Designing a minibinder against SUS1

The target was SUS1, a transcription and mRNA export factor from the fungal family Neocallimastigaceae. Its site was an extended, mostly helical surface of hydrophobic and charged side chains. The binder, an 83-residue miniprotein, lay along it with one long helix, with further contacts from a second helix and a loop.

Target sequence: MEAEDVLTKEEMRTVINQRLVDSGEKQRLINLARTRLNECGWKEEVKKMCKEIIQTRGVEYVKIEDLMKELTPKATSLVPENIKTEILQKISDSLQDQAQ

Starting binder: MSLLEEYYFDFFFDFDILLKALIKNVLMDYLKDYLKRRYKNKYKNGKELKKAFKKIIKKLFEDDEDKEAVDEFMEEMEEFIEQ

Predicted starting complex, target first:
Amino acid sequence: MEAEDVLTKEEMRTVINQRLVDSGEKQRLINLARTRLNECGWKEEVKKMCKEIIQTRGVEYVKIEDLMKELTPKATSLVPENIKTEILQKISDSLQDQAQ
Amino acid sequence: MSLLEEYYFDFFFDFDILLKALIKNVLMDYLKDYLKRRYKNKYKNGKELKKAFKKIIKKLFEDDEDKEAVDEFMEEMEEFIEQ
């Protein structure tokens, strides 16, 4: 079986990730995502969730590990789809520029 | 499904790790501010305040494996006490 003729998802993922790392684009994408999340008020919505839980349960009765398990799916669902789409478009643009 | 869509999924998985870190940072900042505000004037001296914070922080970080986060949290609360 010819490995170059049949690339797995994992092999293609590794190649693409390495190209993004080598070009510095991966770090730029992470920084962009952080900036966009701050701009859209995501951080404030997460803080509001924290406040509601602490007000309801009392700080003496909560554990951070439990809070993280509850917060993570809710906060992840609040990430705007346009931020995800922007990241994907930047990846596509970067890879097309390198393909020349 | 294109290669870019598959990579976007895997990058988003790495992005989930970033999100968890950001969420935890927001939670930690909120808890520090909350404790400072709630207990600012509840105790006669810093020794009793430090004792109360240690009890609360021990409970908050129960089962948390990040020892550095616990130490940094307690250090900031101790700095607040010294004001």

All structures and binding outcomes here were computed predictions, and none was measured in an assay. Each mutant was made from the best design so far and compared with it. Substituted residues always belong to the binder, and the residues they touch to the target.

The first mutant changed aspartate 10 to alanine, phenylalanine 15 to leucine and isoleucine 23 to arginine. Asp10 had formed a salt bridge with target Arg13, Phe15 had touched Ala33, Leu37 and Val79, and Ile23 had sat among Trp42, Met68, Leu71 and their neighbors. The set was predicted to be strongly deleterious. The salt bridge and Phe15's packing disappeared, while Arg23 brought charge into a hydrophobic patch, probably costs that its hydrogen bond to target Thr76 could not repay.

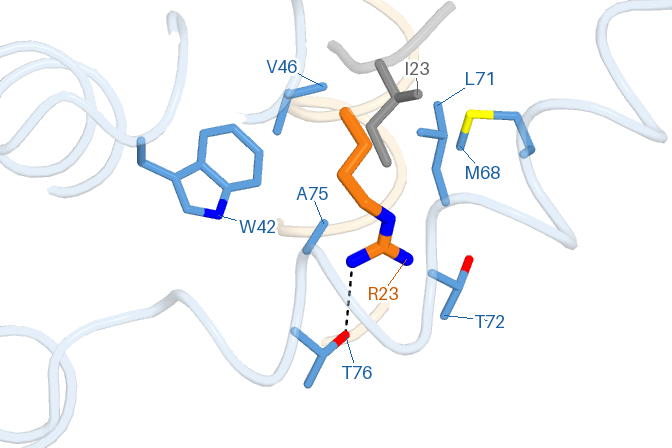
Isoleucine 23 to arginine near target Trp42, Met68 and Thr76, with the old side chain gray, the new one orange and target residues blue. Here and below, any dashes link polar atoms that lie close in one sampled model; some don't hold up in repeat predictions, and the text doesn't count them.

Next came leucine 22 to lysine, leucine 31 to lysine and lysine 59 to arginine. Leu22 had rested on target Trp42 and Leu31 on Ile54 and Ile64, while Lys59 had only grazed the target. This was expected to hurt badly. The binder shifted, and both new lysines left the leucines' partners, suggesting that charge suited these nonpolar spots poorly.

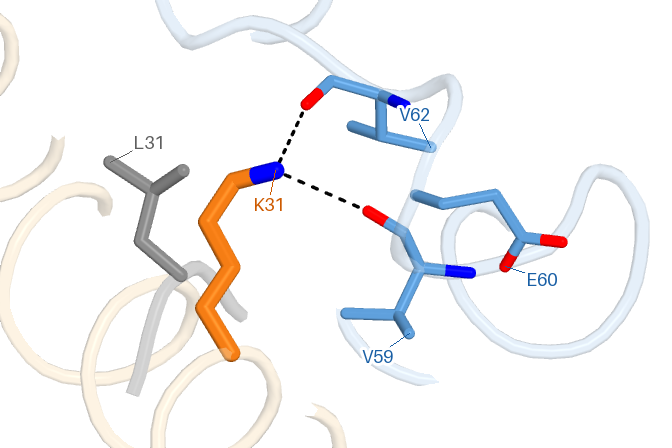
Leucine 31 to lysine near target Val59 and Val62, with the old binder overlaid on the new pose.

Another mutant combined tyrosine 7 to glutamine, tyrosine 8 to glutamine, phenylalanine 61 to tryptophan and glutamate 62 to isoleucine. Tyr7 had touched target Ile16, Asn17, Leu20 and Ile91, Tyr8 Leu88, Phe61 Ile64, and Glu62 Lys63. The combination was predicted to be neutral. Neither glutamine held a contact, but binder Phe9 and Phe13 gained packing, perhaps compensating, and positions 61 and 62 kept their partners.

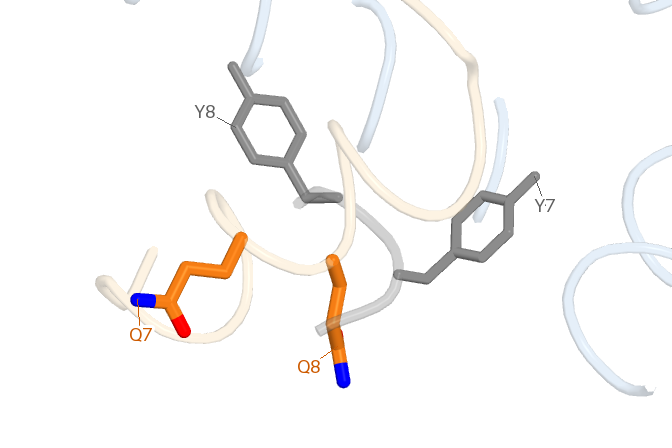
Tyrosine 7 to glutamine and tyrosine 8 to glutamine, with the old binder overlaid on the new pose and no target residue close enough to draw.

Aspartate 14 to asparagine was then joined by leucine 19 to phenylalanine and leucine 60 to glutamate. Asp14 had paired with target Lys26, and Leu19 had nestled against Trp42, Thr76 and Val79. Leu60 had touched Val62 and Ile64, sharing a backbone hydrogen bond with the latter. The substitutions were predicted to destabilize the complex greatly. The salt bridge vanished, the binder moved, and Phe19 took over target Leu71 and Thr72 from binder Ile23, possibly because the ring did not fit leucine's place.

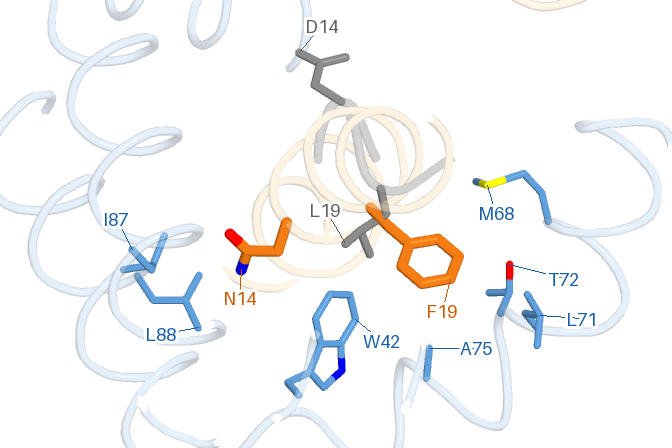
Leucine 19 to phenylalanine and aspartate 14 to asparagine, with target Trp42, Leu71, Thr72 and Ile87.

The fifth mutant carried lysine 20 to proline, leucine 27 to lysine, tyrosine 30 to phenylalanine and leucine 60 to phenylalanine. Lys20 had touched target Thr72, Leu27 a pocket of Cys50, Ile64, Leu67, Met68 and Leu71, Tyr30 Cys50, Lys51 and Ile54, and Leu60 Val62 and Ile64. It was predicted to be severely damaging. The binder docked differently, with Lys27 outside the pocket and Phe60 detached. Proline distorts helices and charge is costly to bury, so either could have contributed.

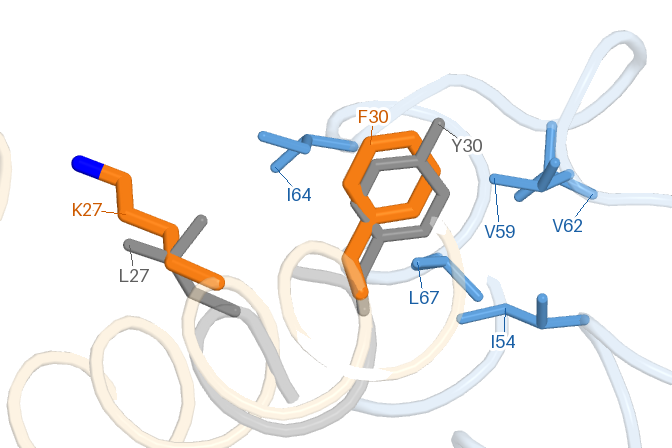
Tyrosine 30 to phenylalanine and leucine 27 to lysine near target Ile54, Ile64 and Leu67, with the old binder overlaid on the new pose.

Tyrosine 8 to asparagine, leucine 19 to valine, leucine 27 to tryptophan and phenylalanine 61 to asparagine followed. The old residues had met target Leu88, the Trp42 patch, the Cys50 pocket and Ile64, respectively. A strongly deleterious effect was predicted. In a shifted pose, Val19 retained only Trp42, and Trp27 lost Cys50, Met68 and Leu71. Valine was plausibly too short and tryptophan too bulky.

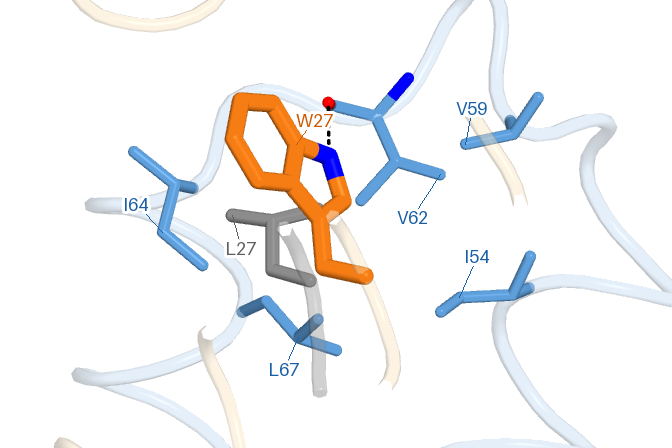
Leucine 27 to tryptophan near target Ile54, Ile64 and Leu67, with the old binder overlaid on the new pose.

The next mutant changed tyrosine 7 to isoleucine, phenylalanine 11 to tryptophan, phenylalanine 61 to leucine and aspartate 64 to glutamate. Tyr7 had covered the area around target Ile16, Phe11 had touched Leu29, Ile87 and Ile91, Phe61 had met Ile64, and Asp64 had faced the like-charged Glu65. These were predicted to be tolerated, without gain. Trp11 kept the old partners and added Ile30, perhaps offsetting thinner packing at positions 7 and 61.

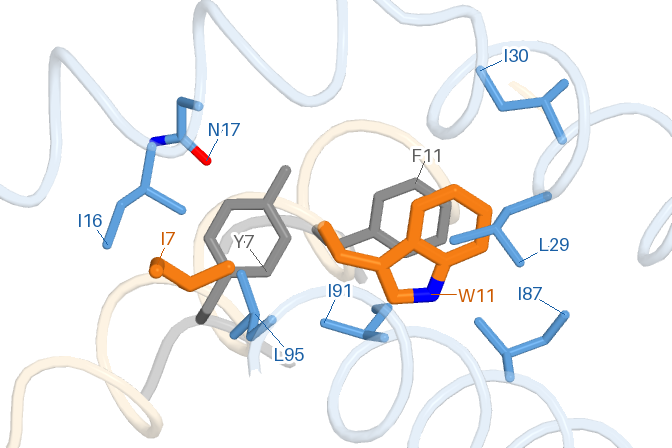
Phenylalanine 11 to tryptophan and tyrosine 7 to isoleucine, with target Ile16, Leu29, Ile30 and Ile91.

Then came phenylalanine 11 to tyrosine, leucine 27 to serine, tyrosine 34 to tryptophan and leucine 35 to phenylalanine. Phe11 had lain against target Leu29, Ile87 and Ile91, Leu27 in the Cys50 pocket, Tyr34 against Ile54 and Val59, and Leu35 against Val59. Together they were expected to hurt considerably. The binder shifted and all four positions lost packing. Small, polar serine probably left the pocket underfilled.

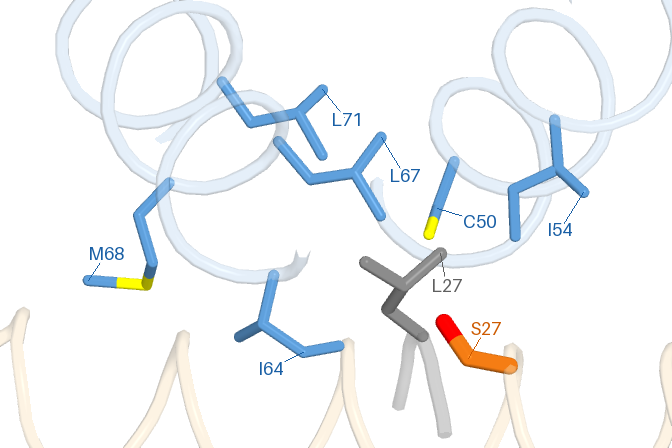
Leucine 27 to serine among target Cys50, Leu67, Met68 and Leu71.

The ninth mutant brought together glutamate 5 to aspartate, tyrosine 8 to valine, tyrosine 34 to leucine and leucine 60 to tyrosine. Glu5 had lacked a steady partner, Tyr8 had touched target Leu88, Tyr34 Ile54 and Val59, and Leu60 Val62 and Ile64. It was predicted to be deleterious. Tyr60 hydrogen-bonded to the target backbone at Val59 and Val62, but the bond to Ile64 went, Leu34 scarcely reached the target, and binder Leu19 slid off Thr76 and Val79. Those losses apparently outweighed the new bonds.

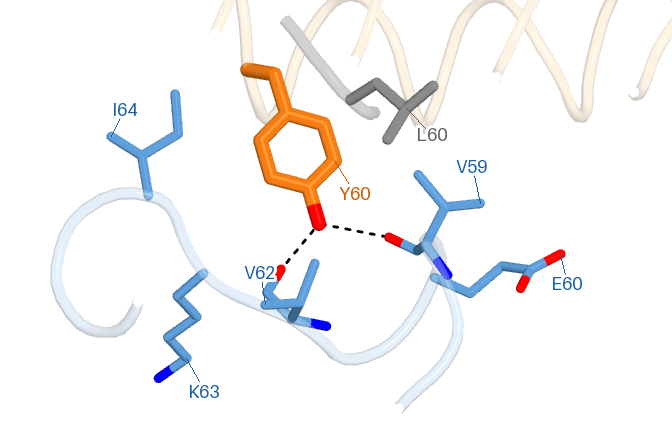
Leucine 60 to tyrosine near target Val59, Val62 and Ile64, with the old binder overlaid on the new pose.

Phenylalanine 11 to isoleucine, leucine 27 to isoleucine and aspartate 63 to glycine came next. Phe11 had touched target Leu29, Ile87 and Ile91, Leu27 had filled the Cys50 pocket, and Asp63 had paired with Lys63. The trio was predicted to be beneficial, and all three were carried forward in the new best design so far. Ile27 kept most pocket contacts, and binder Lys20 and Lys24 gained packing on target Met68 and Ile64. Yet Ile11 and Gly63 lost their old partners, so the contacts did not readily explain the gain.

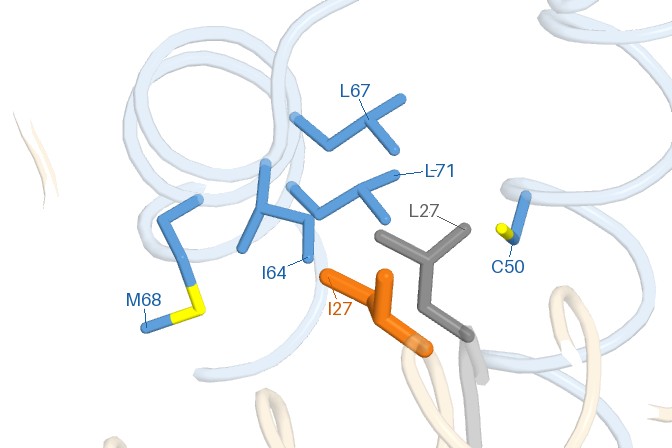
Leucine 27 to isoleucine among target Cys50, Leu67, Met68 and Leu71.

That design received tyrosine 8 to tryptophan, phenylalanine 12 to glutamine, leucine 60 to valine and glutamate 62 to glycine. Tyr8 and Phe12 had no steady partners by then, while Leu60 still touched target Val62 and Ile64, and Glu62 Lys63. Marked destabilization of the complex was predicted. Val60 kept the backbone bond but lost Val62, and Gly62 let go of Lys63, which probably loosened this end of the interface.

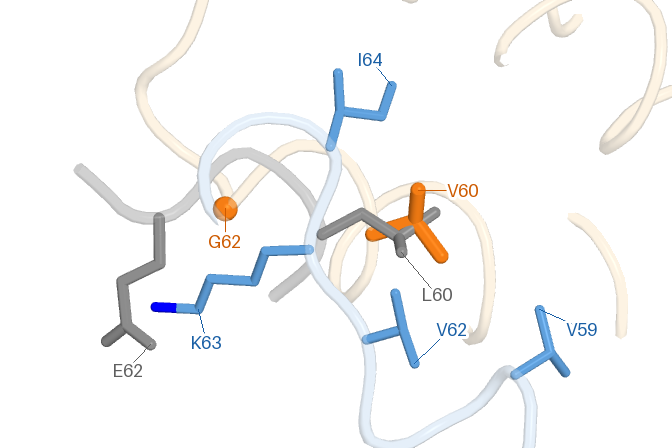
Leucine 60 to valine and glutamate 62 to glycine beside target Val62, Lys63 and Ile64.

The twelfth mutant had aspartate 14 to asparagine, isoleucine 27 to valine and leucine 31 to glutamine. Asp14 had by now paired with target Arg13, Ile27 had occupied the Cys50 pocket, and Leu31 had touched Ile54 and Ile64. It was expected neither to help nor to hurt. In a shifted pose Val27 held only Leu67, but Asn14 reached Ile91, Gln31 bonded to the Val62 backbone, and binder Tyr7 bonded to Ser92 and Gln96, perhaps balancing the loss.

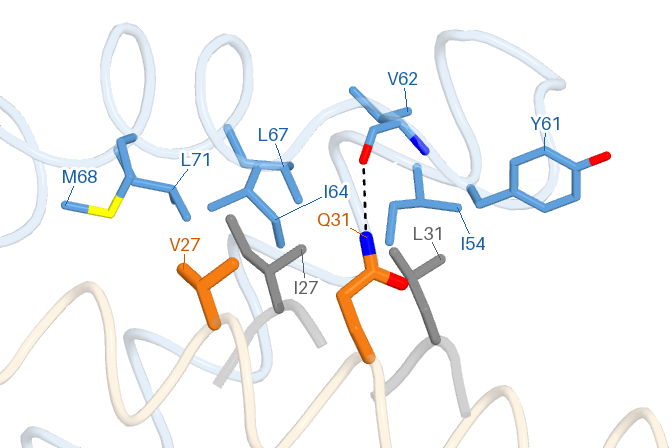
Isoleucine 27 to valine and leucine 31 to glutamine near target Val62, Ile64 and Leu67.

Tyrosine 8 to lysine, tyrosine 30 to lysine, leucine 60 to proline and phenylalanine 61 to serine were tried together. Tyr8 had been free, Tyr30 had spanned target Lys47, Cys50, Lys51 and Ile54, and Leu60 and Phe61 had both held Ile64. The result was predicted to be very damaging. Lys30 lost Lys51 and Ile54, and positions 60 and 61 detached. Proline lacks an amide hydrogen and disrupts helices, a likely reason the backbone bond disappeared.

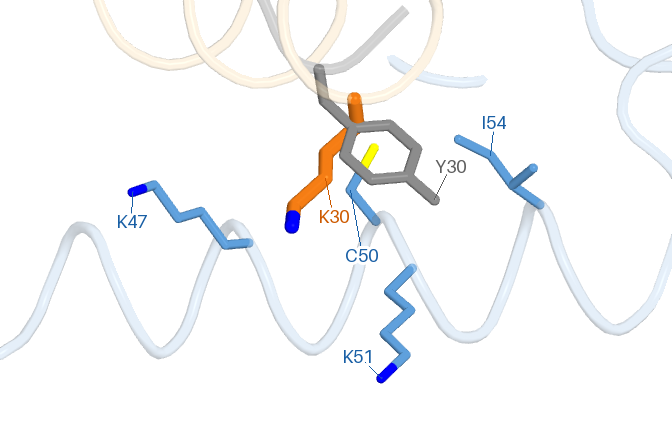
Tyrosine 30 to lysine beside target Lys47, Cys50, Lys51 and Ile54.

Another set comprised leucine 18 to tryptophan, valine 26 to aspartate and tyrosine 34 to histidine. Leu18 had touched target Ile30, Val26 Lys43, Val46 and Lys47, and Tyr34 Ile54 and Val59. This was expected to hurt a great deal. Although Trp18 gained partners and His34 kept the old ones, Asp26 retained only Lys43. Valine had probably used the nonpolar stems of the lysines, a role aspartate fills poorly.

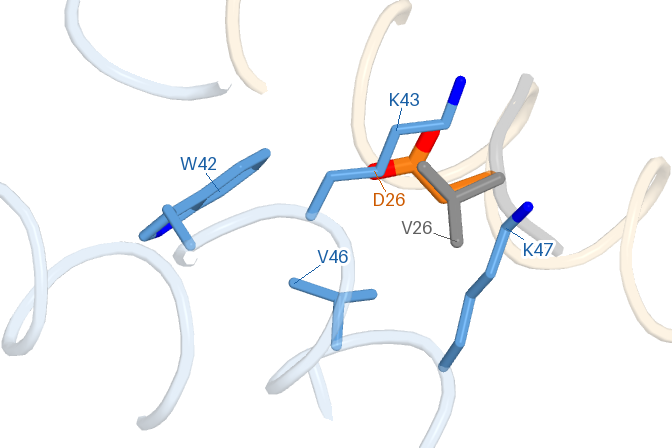
Valine 26 to aspartate near target Lys43, Val46 and Lys47.

The fifteenth mutant changed leucine 19 to isoleucine, leucine 31 to glutamine and glutamate 62 to methionine. Leu19 had touched target Trp42, Thr76 and Val79, Leu31 Ile54 and Ile64, and Glu62 Lys63. It was predicted to destabilize the complex substantially. Ile19 kept only Val79, Gln31 made glancing contacts, and Met62 stayed on Lys63. Since Gln31 had been tolerated in other company, the altered branching at position 19 was a plausible cause.

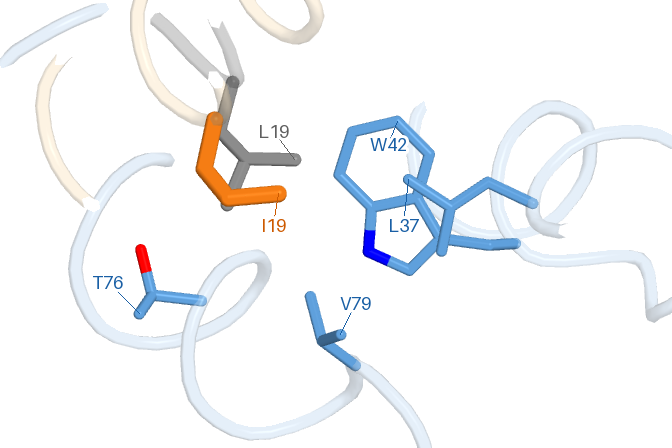
Leucine 19 to isoleucine near target Trp42, Thr76 and Val79.

Next were phenylalanine 12 to serine, phenylalanine 13 to tyrosine, leucine 18 to isoleucine and isoleucine 23 to alanine. Neither phenylalanine had a steady partner, Leu18 had touched target Ile30, and Ile23 Trp42, Met68, Thr72 and Ala75. The prediction was neutral. Ala23 kept just Trp42, while Tyr13 found Arg13, Ile18 added Ile91, and binder Ile11 reached Leu88 and Ser92. These gains may have covered for the smaller side chain.

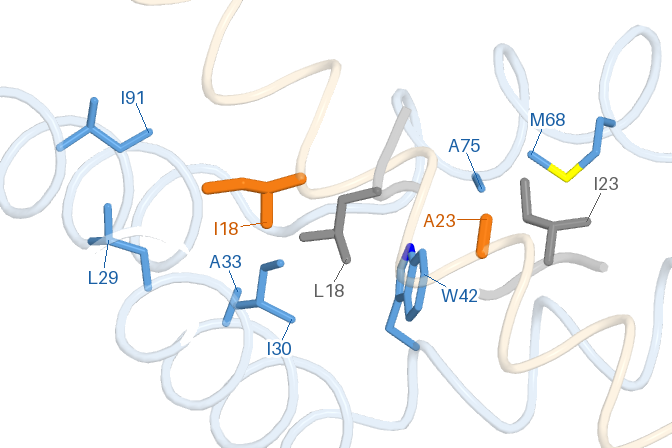
Isoleucine 23 to alanine and leucine 18 to isoleucine, with target Ile30, Trp42, Met68 and Ile91.

Aspartate 10 to leucine then accompanied methionine 28 to isoleucine, leucine 60 to threonine and glutamate 62 to lysine. Asp10 had lacked a steady contact in this design, Met28 had brushed target Ile64, Leu60 had held Val62 and Ile64, and Glu62 Lys63. The mutant was predicted to be highly deleterious. Leu10 gained packing around Met12 and Ile16, but Thr60 lost Val62, and Lys62 only skimmed Lys63. Lost packing and like-charge repulsion were both possible causes.

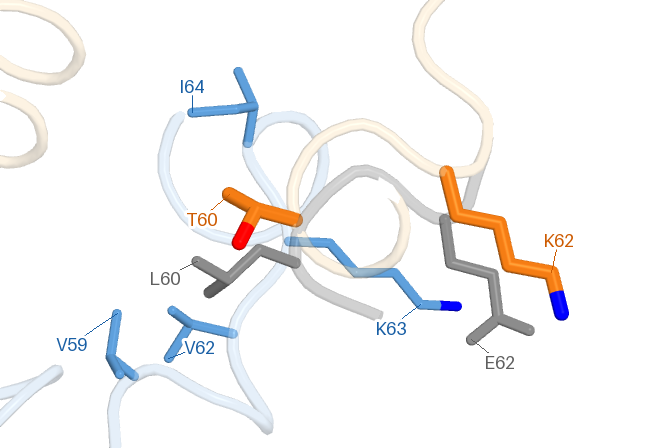
Leucine 60 to threonine and glutamate 62 to lysine beside target Val62, Lys63 and Ile64.

The eighteenth mutant combined leucine 3 to phenylalanine, phenylalanine 9 to aspartate, phenylalanine 13 to tyrosine and aspartate 14 to valine. Leu3 and Phe13 had been free, Phe9 had grazed target Leu88, and Asp14 had paired with Arg13. The set was predicted to be advantageous and was kept. The binder shifted, placing Phe3 on Ser92, Leu95 and Gln96, Val14 on Leu20 and Ile91, Tyr13 on Arg13, and Asp9 near Lys9 and Arg13. Binder Asp10 took over the salt bridge, so the helix seemingly gained hydrophobic packing without giving up that charge pair.

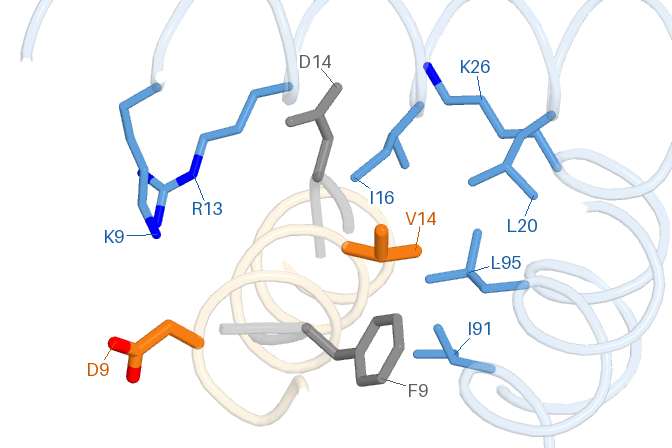
Aspartate 14 to valine and phenylalanine 9 to aspartate, with target Lys9, Arg13, Leu20 and Ile91.

This was the best design overall, combining the tenth and eighteenth mutants' substitutions. It was predicted to bind better than the start, with a confidently modelled interface, although no single substitution could be credited.

Final binder: MSFLEEYYDDIFYVFDILLKALIKNVIMDYLKDYLKRRYKNKYKNGKELKKAFKKIIKKLFEGDEDKEAVDEFMEEMEEFIEQ

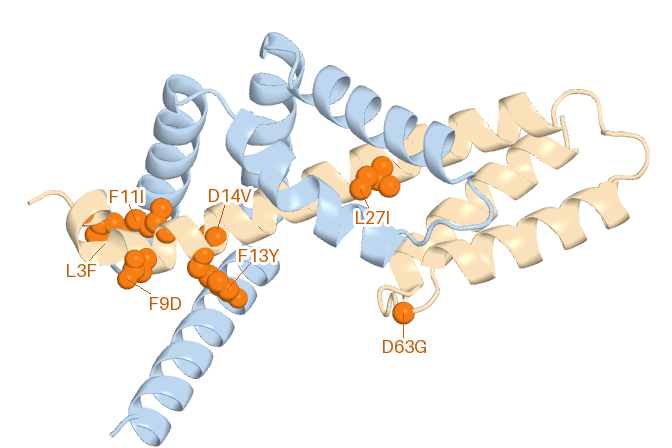
The final complex, with the target pale blue, the binder pale orange and side chains that differ from the start as orange spheres.

The predictions favored a long hydrophobic helix face with closely fitted side chains. Chief among these were binder Leu19 against target Trp42, Thr76 and Val79, a medium aliphatic residue at 27 in the Cys50 pocket, and Leu60 against Val62 and Ile64 with its backbone hydrogen bond. Every mutant replacing Leu19 or Leu60 fared worse, as did those replacing Val26, Tyr30 or Tyr34, always alongside other changes.

Near the binder's N-terminus, the predictions favored Phe3, Ile11 and Val14 facing the target's Leu88 to Gln96 stretch. Acidic residues suited the edges, with binder Asp10 by target Arg13 and Glu62 by Lys63, while binder positions 7, 8 and 61 accepted variety. They argued against charge at binder positions 22, 23, 26, 27 and 31, very small or bulky residues at 27, and proline in the contacting helices.